Interviewer: The target is a winged helix DNA-binding protein from Sulfolobus tengchongensis, or possibly one domain of it: MSFVLSEHAKRKVLTEVQERVLLVLSDEFLTVTQVIDLTKTNSSAVLKAINELKEMGLIEEEREKEFPRRRFVKLTEKGKIVAQYLKEIDKILNEQS

The starting design is a 66-residue minibinder: SVEEYLERNPDLLIHLRVLKEEVGVEEYREKMRAIRRAVENDDRAAFERLQDEVEERVDEWLAENQ

Predicted starting complex, target first:
Amino acid sequence: MSFVLSEHAKRKVLTEVQERVLLVLSDEFLTVTQVIDLTKTNSSAVLKAINELKEMGLIEEEREKEFPRRRFVKLTEKGKIVAQYLKEIDKILNEQS
Amino acid sequence: SVEEYLERNPDLLIHLRVLKEEVGVEEYREKMRAIRRAVENDDRAAFERLQDEVEERVDEWLAENQ
Repeated sequence: MSFVLSEHAKRKVLTEVQERVLLVLSDEFLTVTQVIDLTKTNSSAVLKAINELKEMGLIEEEREKEFPRRRFVKLTEKGKIVAQYLKEIDKILNEQS
Repeated sequence: SVEEYLERNPDLLIHLRVLKEEVGVEEYREKMRAIRRAVENDDRAAFERLQDEVEERVDEWLAENQ
């Protein structure tokens, strides 16, 4: 496997919580509460990661029109690509059984 | 009734918890008092505005405290 190294300390890096959020999401919407539950991570860390991933264009958010107006999130097309690579890395590192 | 509104909005409860525990108890008390008034007055629009305000405040704080 090869990759291009341009600048060591300046390469964009995902945090562990950001990776967990990407790994639990798909092309279907989940509520923020569901993401917190699935990642098993404290709510403030997940909320922060969701905002960061949204700014990076990896997830998108929609708000329910009707009461209770919950926030829903899902992967963008770019986010699906990143999440798939994360899954492949995870497989290699953890072995399939 | 306040309890009923919040039970139907667990995401708001999460934001309120962060507001109280990380942002500040005084801001939390102020928002909860306003939320309670909105529910008592059956003011759905005020409740939804307060929801947006709480969420925005928490998001702003989280962005600044990294």

How does it sit?

Designer: Every structure and outcome here is computed, with no assay behind it. Binder Y5, R8, R44 and F47 gather around F67 in a target loop, with binder N9 against target P68. The binder's second helix meets target T33, I36, S44, L47 and R71. Its fourth forms salt bridges from D52 and E55 to target R69 and R63, then reaches target K48 through L62.

Interviewer: Each step substitutes binder residues in the incumbent, the best design so far. Evaluate Q51K: better, worse or equivalent?

Designer: A worse binder, by prediction. Q51 in the fourth helix hydrogen-bonds to the backbone of target R69. With lysine, no reliable complex emerges, perhaps because that bond is disrupted.

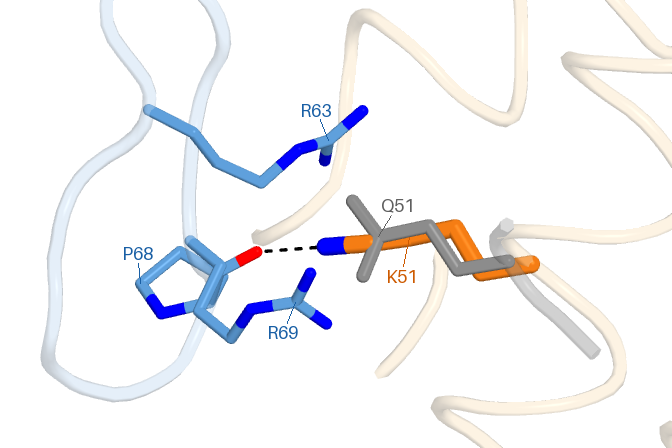
Q51K near target R63, P68 and R69, with the old side chain gray, the new one orange and target residues blue. Throughout, dashed lines are the polar contacts of just the one model drawn; some don't hold up in repeat predictions, and the text doesn't count them.

Interviewer: Is E48R predicted to improve on the incumbent?

Designer: No, it's roughly equal. Both side chains lie against target R69. Arginine brings like charges together, yet any repulsion seems tolerated.

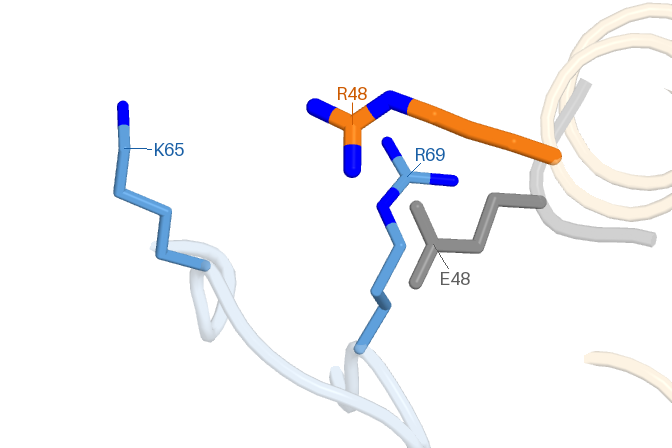
E48R beside target K65 and R69.

Interviewer: Should P10Y+E48Q+D52H count as gaining binding?

Designer: No, it's predicted to lose heavily. Binder P10 grazes target T33, while E48 and D52 both engage target R69. The variant has no dependable placement. Removing two acids beside an arginine could hurt, but the blame can't be divided.

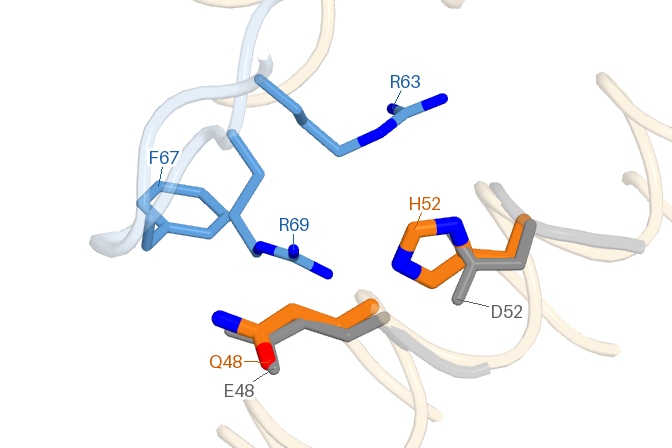
E48Q+D52H with target R63, F67 and R69.

Interviewer: Is P10V a stronger binder?

Designer: No, it's modelled as weaker. Valine packs against target T33 more fully than proline, so contacts don't explain the loss. Proline may help shape the start of the second helix.

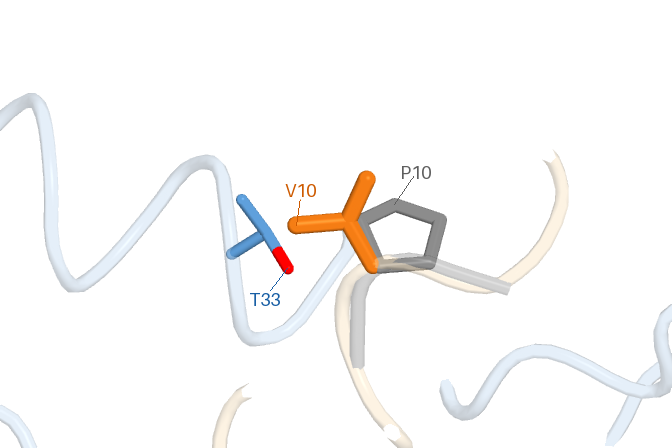
P10V next to target T33.

Interviewer: True or false: R8Q would favor binding.

Designer: False; predicted binding is unaffected. Glutamine keeps the first helix against target F67 and adds P68, while binder D52 gains a salt bridge to target R63. The charge at position 8 seems dispensable.

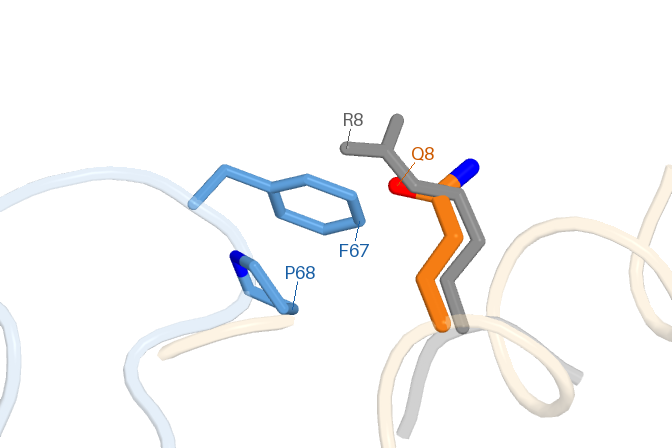
R8Q with target F67 and P68.

Interviewer: How do you rate L62F?

Designer: As a worse binder, computationally. Phenylalanine retains leucine's packing on target S44, L47 and K48, but the binder's backbone hydrogen bond to K48 disappears. Binder V18 and E22 gain contacts, yet the larger side chain may fit this helical surface poorly.

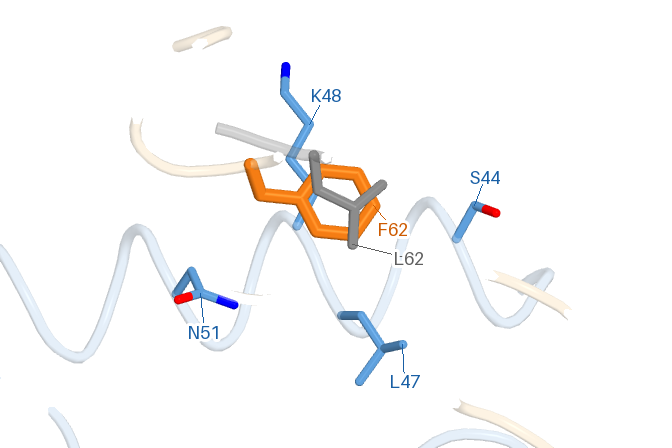
L62F facing target S44, L47, K48 and N51.

Interviewer: Does the prediction put R44Q ahead?

Designer: No, about level. Binder R44 rests on target F67, whereas glutamine only brushes it, suggesting that this contact contributes little.

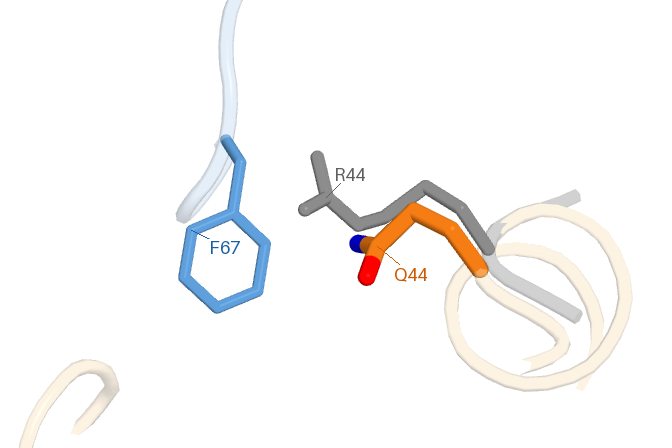
R44Q near target F67.

Interviewer: Does P10V+Q51E+L62R gain binding?

Designer: No, the predicted loss is large, and the docking is uncertain. P10V already hurts alone. Q51E alters the amide that bonds to target R69's backbone, and L62R puts positive charge near target K48. Any of them could contribute.

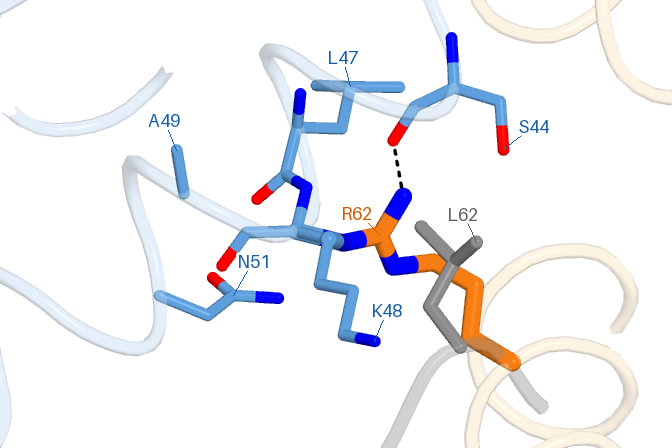
L62R with target S44, L47, K48 and N51.

Interviewer: Is Y5F stronger than the incumbent?

Designer: No, it's computed to be equivalent. Either ring in the first helix packs on target F67, so the hydroxyl appears unnecessary.

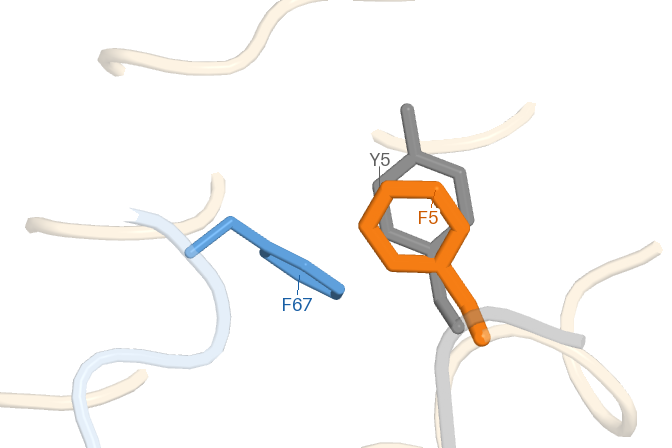
Y5F against target F67.

Interviewer: True or false: N9Y+D11T+H15M would favor binding.

Designer: False; it's expected to disfavor binding. Binder N9, D11 and H15 hydrogen-bond to target P68's backbone, T33 and R71, respectively. Replacing all three leaves no trustworthy pose, with no single culprit identifiable.

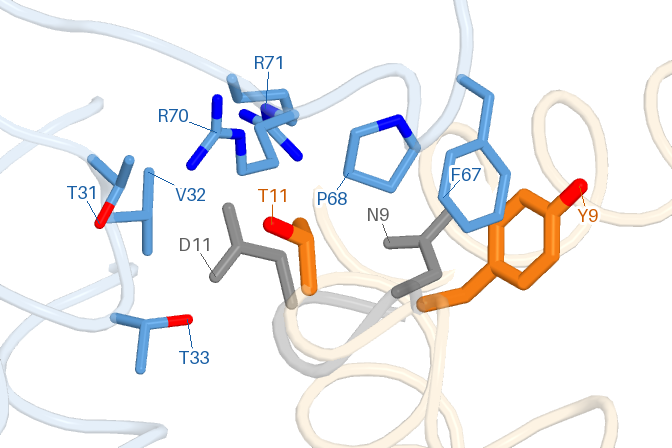
N9Y+D11T among target T33, F67, P68 and R71.

Interviewer: Evaluate Q51G.

Designer: Predicted to be worse. Glycine loses the bond to target R69's backbone and makes no lasting contact, though binder D11, E48 and E55 gain some. Every replacement tried here belongs to a poorer design, suggesting that glutamine suits the spot. Glycine may also loosen the helix.

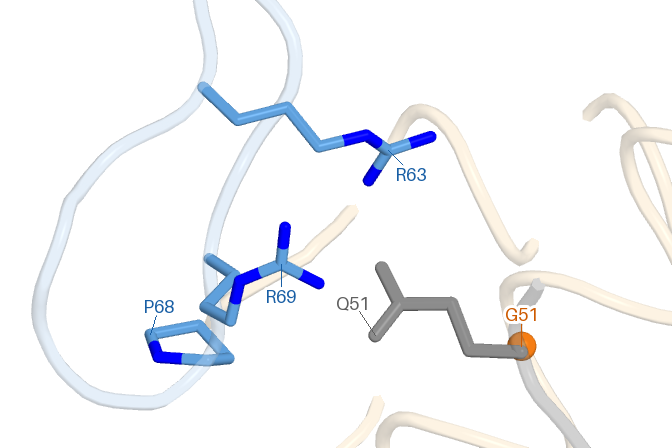
Q51G near target R63, P68 and R69.

Interviewer: Is Q66S an improvement?

Designer: No, roughly equal in the model. Serine at the binder's tail still touches target K48. Binder L62 loses its backbone bond to K48, so that loss alone probably doesn't explain L62F.

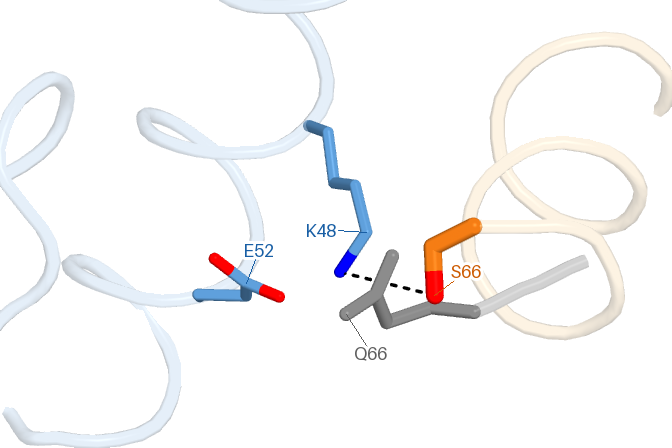
Q66S with target K48 and E52.

Interviewer: Would you call R8K a gain of binding?

Designer: No, the prediction is neutral. Lysine keeps the charge and, like glutamine, touches target P68 as well as F67, without evident benefit.

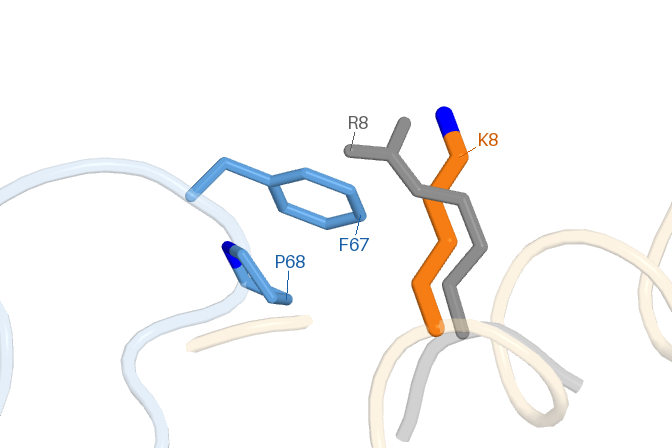
R8K beside target F67 and P68.

Interviewer: Does E48D bind more strongly?

Designer: Yes, it's predicted to be stronger and becomes the incumbent. Glutamate only packs on target R69; aspartate also forms a salt bridge and a backbone hydrogen bond with it. Since reversing the charge was neutral, the gain plausibly comes from the shorter side chain positioning its acid well.

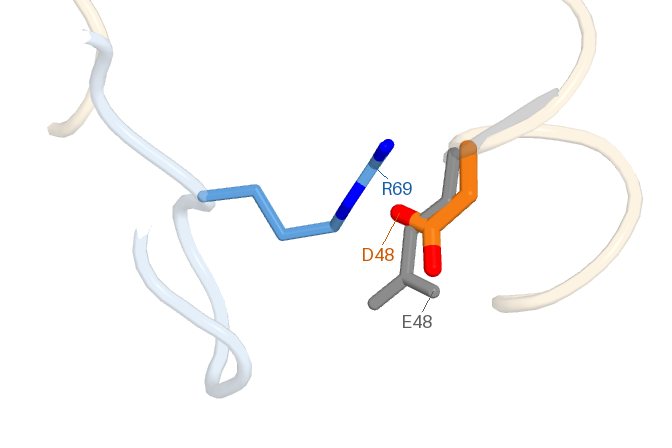
E48D next to target R69.

Interviewer: True or false: adding R8A would favor binding.

Designer: True, by prediction, so the incumbent now carries E48D+R8A. Alanine touches target P68 as well as F67, but so did glutamine and lysine, leaving the gain unexplained by that contact. Nearby, binder N9 picks up target R70 and Q51 regains its bond to R69's backbone, while N9 and D11 lose bonds to the backbone of target P68 and R71.

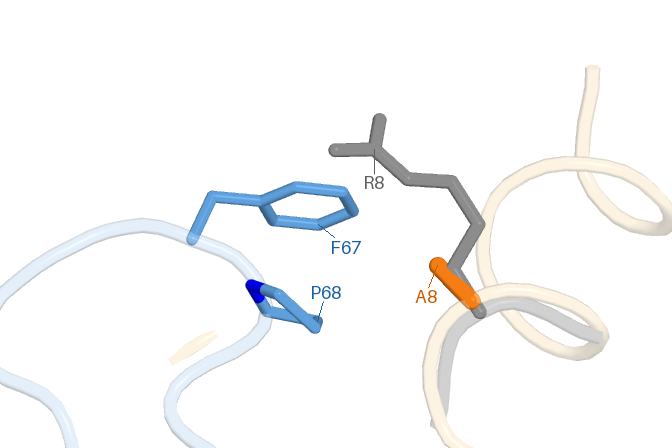
R8A with target F67 and P68.

Interviewer: What is your verdict on A8R+H15V+F47A?

Designer: A better binder in the model, and the new incumbent. Restored R8 touches target F67 but not P68. Binder V15 only skims target L47, where histidine packed, and A47 gives up phenylalanine's contact with target F67. Binder N9 shifts from target R70 to F67, and D11 trades target V32 for R71, while P10 leaves target T33. Smaller side chains may let the binder settle differently, but no substitution can be credited separately.

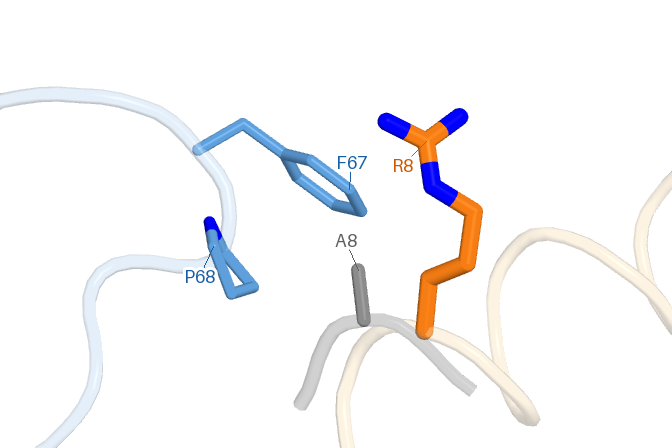
A8R beside target F67 and P68.

Interviewer: Is N65D predicted to improve things?

Designer: No, it's about even, so the incumbent stays. Both residues in the binder's tail sit at the fringe of target K48, and the added acid forms no salt bridge.

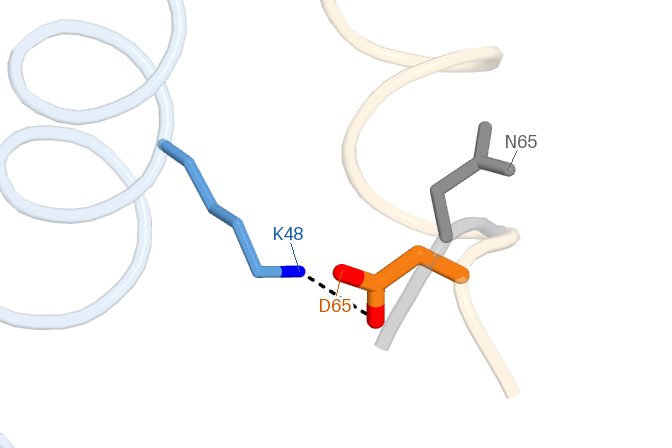
N65D near target K48.

Interviewer: Which design is best overall?

Designer: The one carrying H15V+F47A+E48D, with position 8 back to arginine. Its modelled interface is confident, and it's predicted to bind far better than the start: SVEEYLERNPDLLIVLRVLKEEVGVEEYREKMRAIRRAVENDDRAAADRLQDEVEERVDEWLAENQ

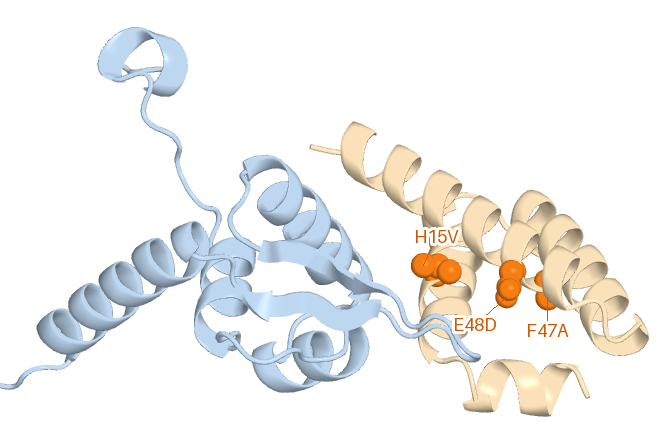
The final complex, with the target pale blue, the binder pale orange and side chains that differ from the start as orange spheres.

Interviewer: What does this target want from a binder?

Designer: The predictions favor well-placed acids facing its arginines: binder D48 and D52 at target R69, E55 at R63, and D11 at R71. They favor packing around target F67, from a ring at binder position 5, supported by R8, N9 and the more dispensable R44. Along the target's helices, the best design uses aliphatic I14, V18 and L62 for packing, with E22 and D59 hydrogen-bonding to target S44 and N51. Small side chains at binder positions 15 and 47 work together, though neither is tested alone.

The predictions also favor keeping binder P10 and Q51, although neither is a clear contact in the final model. Avoid enlarging L62, and be wary of replacing several polar anchors at once. Extra contacts alone don't promise better predicted binding.